# Sequence Determinants of a Minibinder Interface on a Bacterial Glutamyl-tRNA Amidotransferase

## The target and its site

The target is a glutamyl-tRNA amidotransferase from the Parcubacteria group, and the chain used here may be one domain of it. Enzymes of this family convert glutamate, already attached to tRNA, into glutamine. The binder is a 93-residue minibinder.

Target sequence: MALYDTIRQDMTNALKQKDEFRLGVLRMLVAALQNQEIEKHAKLVKSGKEPEPLNDEEVMAVIDRETKKRKEVAMGYEQAGRPDASSQEFAEAKILQMYLPERMHGDELRFAVKALYESVPETDRLQFGKVMQKISENLRGKADMSEVSVVLRELMQAR

Starting design, the first template: SREPYEFVRRFERLRDRALRILERYRPRFRRRGLGRVWRIVKNDFRRFFERRLALLFELVESPGDHDRLIRRVFRRLEKNARLQLEEARERLR

The site is almost entirely helical. Its apolar surface comes from M28, A31, I38, A42, V45, V73 and Y77. Around these sit basic residues (K46, R65, K69, R70), acidic ones (E39, E72, E89) and polar ones (Q34, N35, H41, Q79), with R82 in a loop. The binder covers this surface with its helices 2 and 3. Every structure and every verdict on binding below is a computed prediction; none has been measured.

## Around N35, E39 and A42

The first mutant combines R52Y, L69I and R93S. In the template, the side chain of R52 hydrogen-bonds to the backbone of N35 and forms a salt bridge with E39. L69 lies against H41 and A42, and the backbone of R93 hydrogen-bonds to R82. The mutant is predicted to destabilize the complex strongly, so the template is kept. The model no longer settles on a binding arrangement, so no new contacts can be read. Tyrosine cannot replace the positive charge facing E39, which may contribute, but the three mutations are not separated.

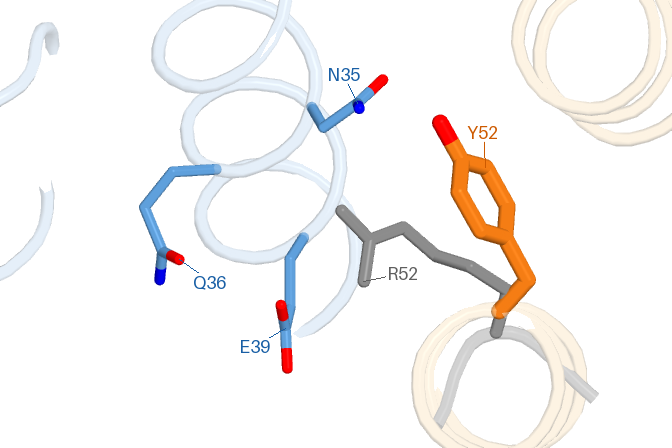
Close-up of R52Y laid onto the template's pose, with the old side chain in gray, the new one in orange and target residues N35, Q36 and E39 in blue. Dashes in these pictures mark polar contacts in a single prediction; the discussion ignores those that don't recur across predictions.

The next mutant carries I40H, L55H and L59I. I40 sits against E72 and V73, L55 against E39 and A42, and L59 against A42. Affinity is expected to fall sharply, and the template is unchanged. H40 keeps E72 but loses V73, H55 keeps E39 but loses A42, and I59 remains on A42. Elsewhere, R91 gives up its contact with Y77. The likely reason is that histidine, being more polar, is a poorer partner for apolar V73 and A42, although the share of each mutation is unknown.

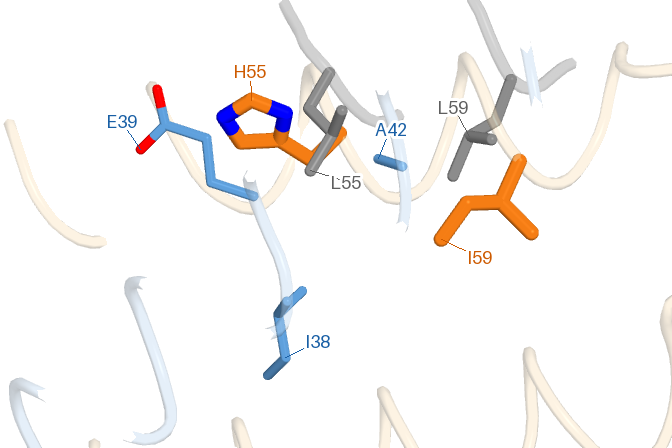
Close-up of L55H and L59I with target residues I38, E39 and A42.

## The end of helix 3

A single mutation, L92G, changes the penultimate residue of the binder. L92 has no steady contact with the target. Even so, the mutant is predicted to destabilize the complex severely, and the template stands. No reliable pose remains to inspect, and the template's contacts do not explain the loss. Glycine is flexible and has no side chain, so the damage may lie within the binder itself.

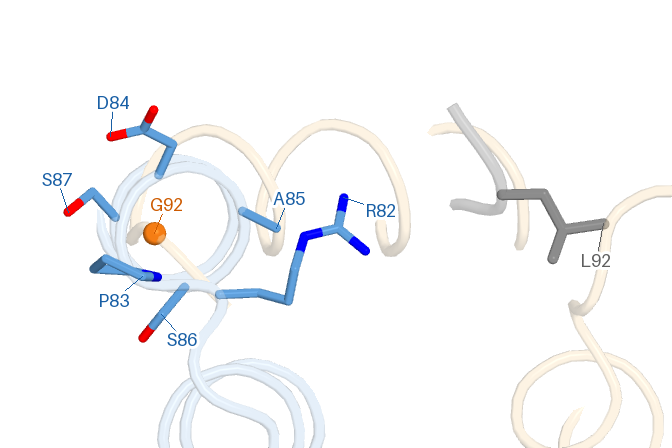
Close-up of L92G laid onto the template's pose, with target residues R82, P83, D84, A85, S86 and S87.

## The G76–Y77 surface and its neighbors

R36K, V37A and L83S come together in the following mutant. R36 hydrogen-bonds to Q79 and lies along G76, V37 touches G76 and Y77, and L83 covers M28. This combination is expected to reduce affinity greatly, leaving the template as it was. The predicted interface loses its definition. V37A and L83S both remove apolar surface, which plausibly weakens the hold on Y77 and M28, but the effect cannot be assigned to either one.

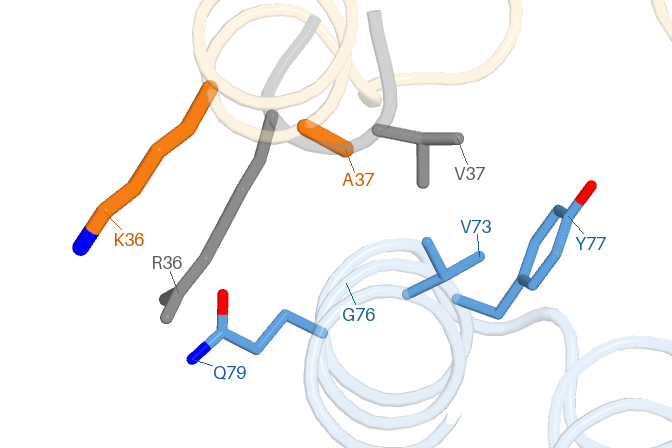
Close-up of R36K and V37A laid onto the template's pose, with target residues V73, G76, Y77 and Q79.

Another mutant joins V37I, R51W and L59I. V37 again faces G76 and Y77, R51 makes only light contact with E39, and L59 rests on A42. The outcome is a large predicted destabilization, and none of the three mutations is retained. The pose is too uncertain to show where the new side chains go. One possibility is that the bulk of tryptophan, together with the loss of a positive charge near E39, disturbs this face of helix 2.

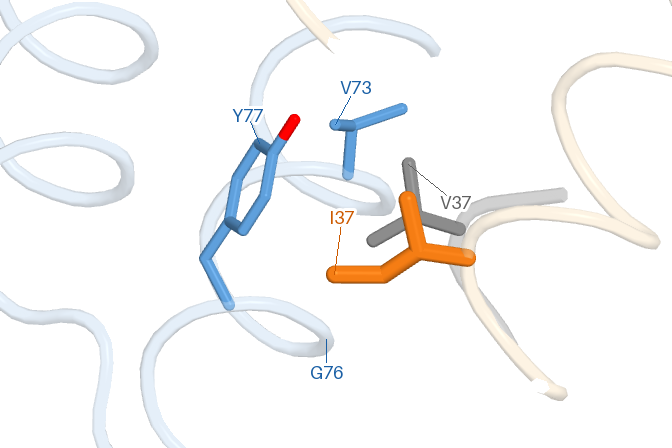
Close-up of V37I with target residues V73, G76 and Y77.

Helix 3 changes next, through K79R, E87D and R91Y. K79 has no steady target contact and E87 only grazes M28. R91 does more: it lies against V73 and Y77, forms a salt bridge with E89, and hydrogen-bonds to Y77 through its backbone. The mutant is predicted to destabilize the complex by a wide margin, and the template remains. No dependable contacts survive in the model. Tyrosine cannot form the salt bridge with E89, a probable part of the cost, though the other two changes are not excluded.

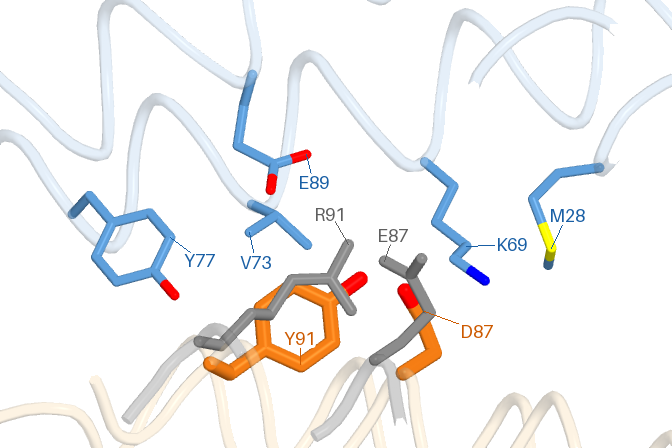
Close-up of R91Y and E87D with target residues M28, K69, V73, Y77 and E89.

## N35 and A42 from helix 2

F48Y, R51E and L59F now alter three positions along helix 2. F48 sits on N35, R51 lightly touches E39, and L59 lies on A42. Affinity is expected to drop, plainly but less drastically than in the mutants above, and the template is kept. Y48 gains a hydrogen bond to N35 and F59 stays on A42, while E51 has no steady contact. R52 loses N35, R76 loses Q34, R91 loses V73, and R91 also comes near the like-charged R70. Placing a negative charge near E39 is a likely liability, but the test does not isolate it.

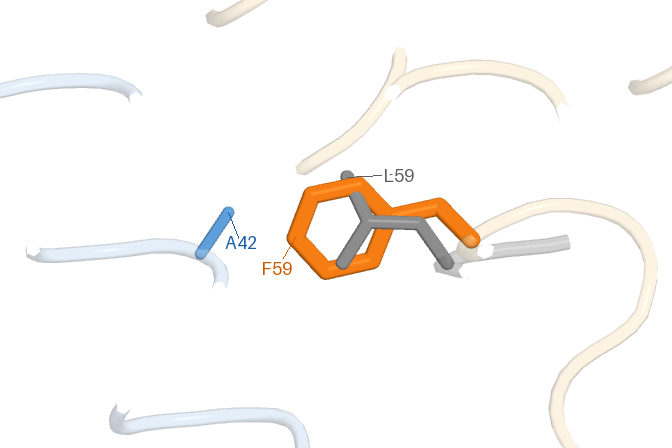
Close-up of L59F with target residue A42.

## The R82 loop and Q79

R93K replaces the binder's last residue, whose backbone hydrogen-bonds to R82. The mutant is predicted to leave the stability of the complex essentially unchanged, and the template is not replaced. K93 has no steady contact, and R91 loses Y77. Since lysine keeps the positive charge and the original bond came from the backbone, the arginine side chain itself probably matters little here.

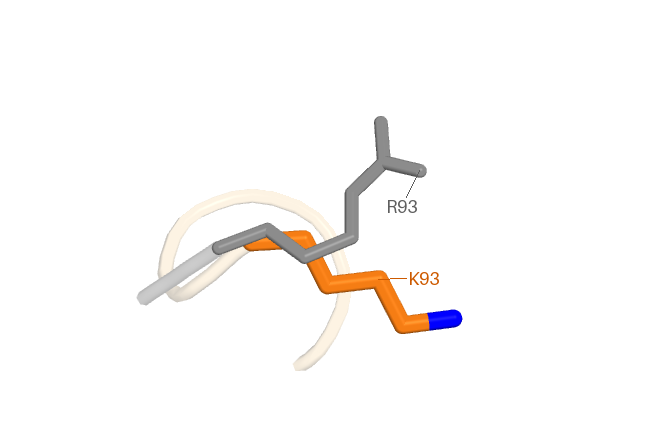
Close-up of R93K, where no target residue is close enough to be drawn.

R36V is tested alone. R36 contacts G76 and Q79 and hydrogen-bonds to Q79. The mutation is expected to reduce affinity, so R36 stays in the template. V36 only skims G76 and Q79. N80 gains contact with N35, but R91 leaves V73 and Y77 and approaches R70. Valine has no polar group with which to replace the hydrogen bond to Q79, the simplest reading of the loss.

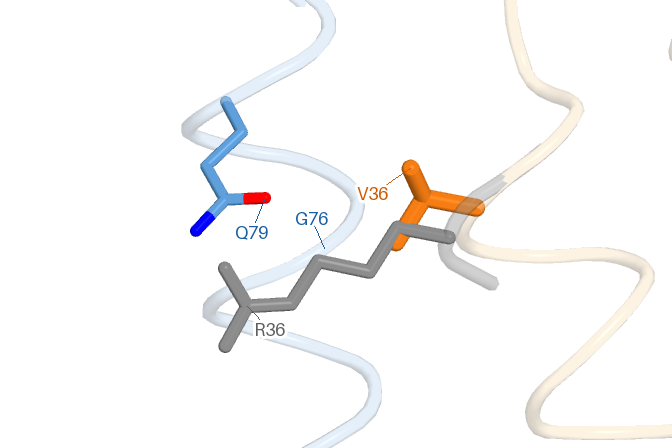
Close-up of R36V with target residues G76 and Q79.

## The E39–A42 surface

L55A shortens a side chain that lies against E39 and A42. The mutant is predicted to stabilize the complex, and it becomes the new template. A55 keeps E39 and gives up A42, while L59 gains V45 and L77 gains I38; R91 loses Y77. The smaller residue probably leaves room for neighboring leucines to reach apolar parts of the target.

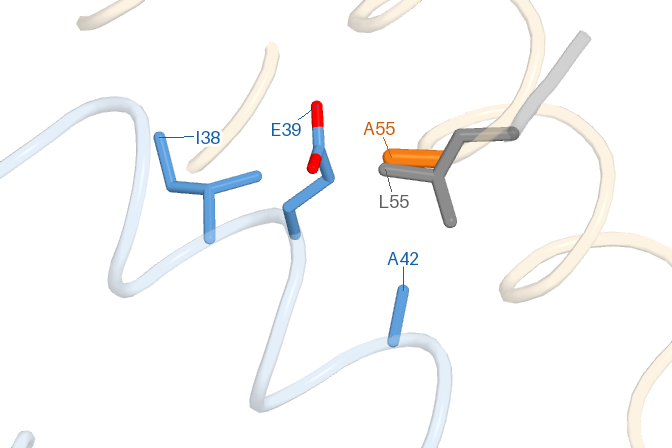
Close-up of L55A with target residues I38, E39 and A42.

On this template, which carries A55, R47W replaces an arginine that has no steady target contact. The mutant is predicted to destabilize the complex strongly, and R47 is retained. The model gives no trustworthy arrangement, and the earlier contacts offer no explanation. A large aromatic in place of a charged residue may be poorly tolerated there, but this remains a guess.

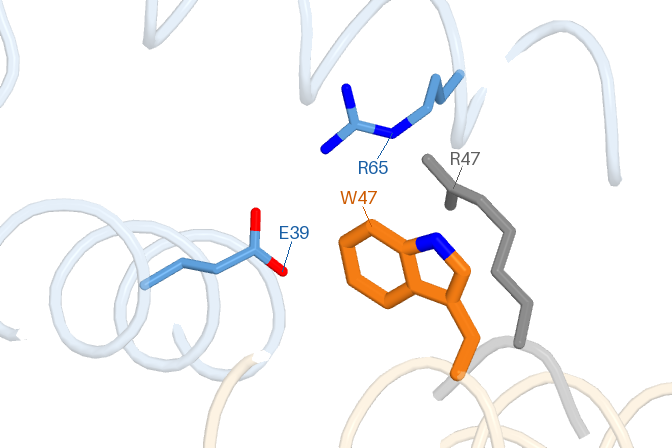
Close-up of R47W laid onto the template's pose, with target residues E39 and R65.

A55F returns to position 55, where alanine rests on E39. This mutation is expected to reduce affinity, and A55 remains. F55 reaches E39, A42 and K43, and L69 gains A42 and V45. In exchange, R51 loses its salt bridge with E39, R52 loses N35 and L59 loses V45, while R91 moves close to R70. The bulky ring makes more contacts of its own but probably displaces its neighbors.

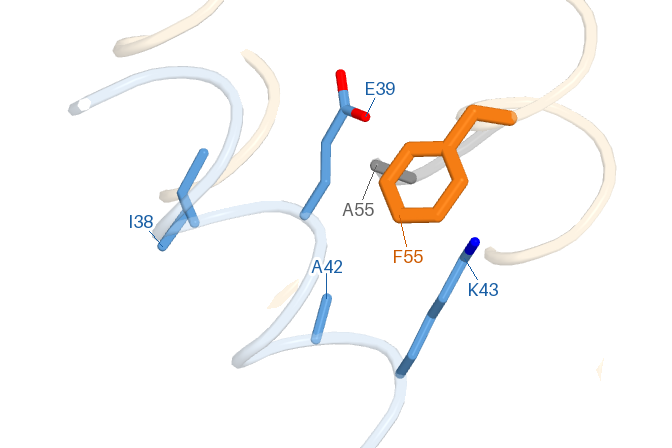
Close-up of A55F with target residues I38, E39, A42 and K43.

## Helices 2 and 3 across I38, V45 and beyond

The next mutant combines F48A, L59I and R76Y. F48 contacts N35, L59 spans A42 and V45, and R76 lies against Q34 and I38. A severe loss of stability is predicted, and the template does not change. The binding pose is no longer defined. F48A removes much of an apolar side chain and R76Y removes a charge; either could contribute, as could L59I.

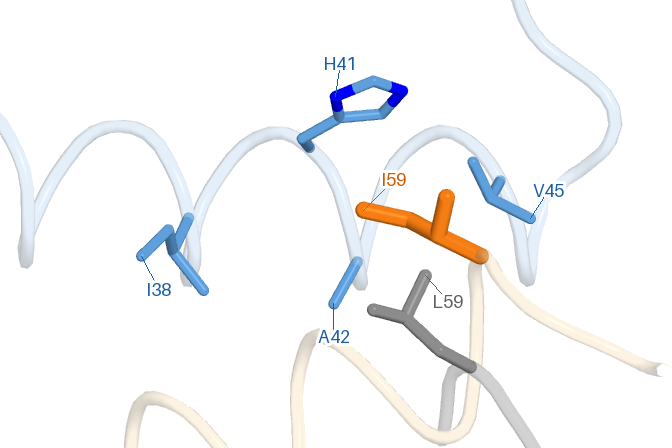
Close-up of L59I laid onto the template's pose, with target residues I38, H41, A42 and V45.

R51W, L77R and E87V follow as a set. R51 forms a salt bridge with E39, L77 covers I38, and E87 touches M28 and forms a salt bridge with R70. The mutant is expected to reduce affinity drastically, so all three original residues stay. Its interface cannot be read with confidence. Two salt-bridging charges are removed and a new charge is set against apolar I38, a plausible joint cause.

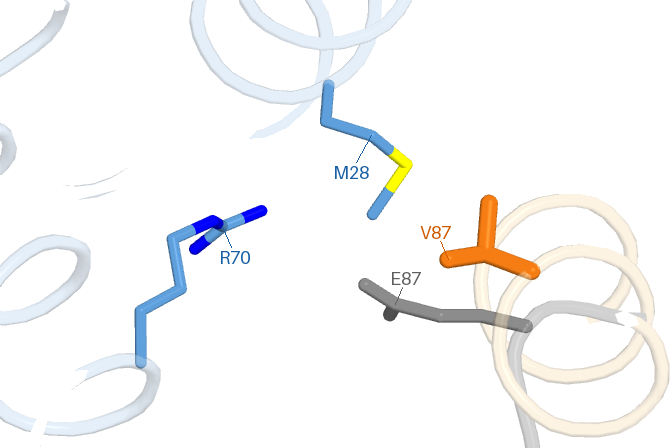
Close-up of E87V with target residues M28 and R70.

N43R, F48L and P63Y are introduced together. N43 and P63 have no steady target contact, while F48 sits on N35. The mutant is predicted to stabilize the complex and becomes the template. R43 forms a salt bridge with E72, and Y63 contacts H41 and V45 and hydrogen-bonds to H41. L48 only brushes K69. L59 and S62 shift onto H41 and V45 respectively, though R51 now lies near the like-charged R65. The new charge pairing and aromatic contact probably outweigh the loss at N35, but the three mutations are not tested separately.

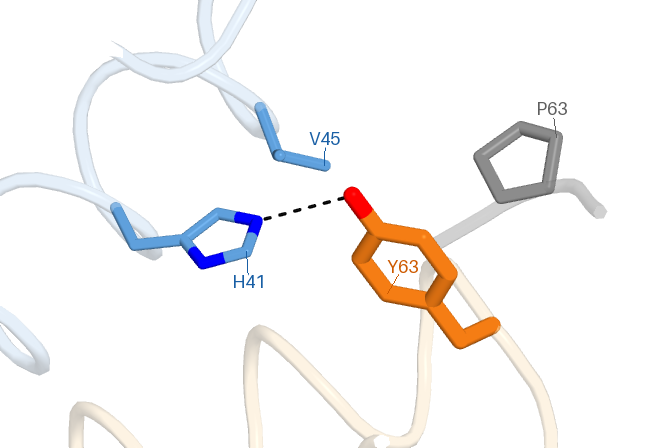
Close-up of P63Y with the old binder laid onto the new pose, showing target residues H41 and V45.

## The resulting complex

The best design carries N43R, F48L, L55A and P63Y, and is predicted to be much more stable in complex than the starting design.

Final design: SREPYEFVRRFERLRDRALRILERYRPRFRRRGLGRVWRIVKRDFRRLFERRLAALFELVESYGDHDRLIRRVFRRLEKNARLQLEEARERLR

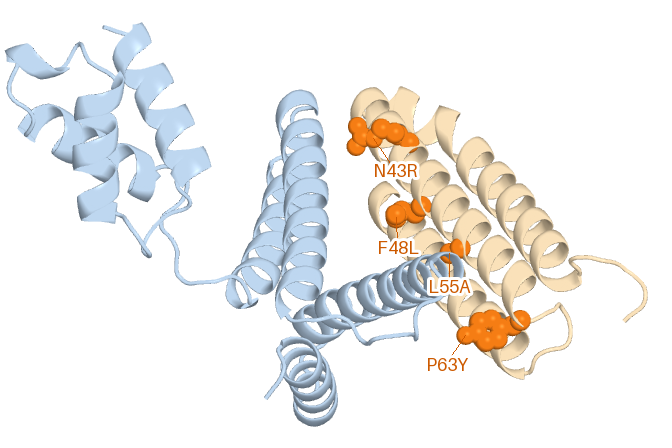
The whole final complex, with the target in pale blue, the binder in pale orange and the side chains that differ from the start as orange spheres.

## What this target wants from a binder

The predictions favor a small residue at position 55: alanine does better than both leucine and phenylalanine in single changes. They also favor arginine over valine at 36, where it can hydrogen-bond to Q79.

Other preferences are less certain because mutations came together. Leucine at 59 appears suited to the H41–A42 surface, since every mutant with isoleucine or phenylalanine there does worse. Valine at 37 fits G76 and Y77, and neither alanine nor isoleucine appears in a successful mutant. Positive charges at 51 and 52 suit E39, R91 suits E89, and E87 suits R70. R43 facing E72 and Y63 against H41 and V45 look useful, but their support comes from one joint change that also includes F48L.

What to avoid is bulk at 55, and probably polar or charged side chains against I38, A42 and V73, or a negative charge near E39. Positions without target contacts also need care: L92G and R47W are both predicted to be costly alone. The last residue is more forgiving, at least toward lysine.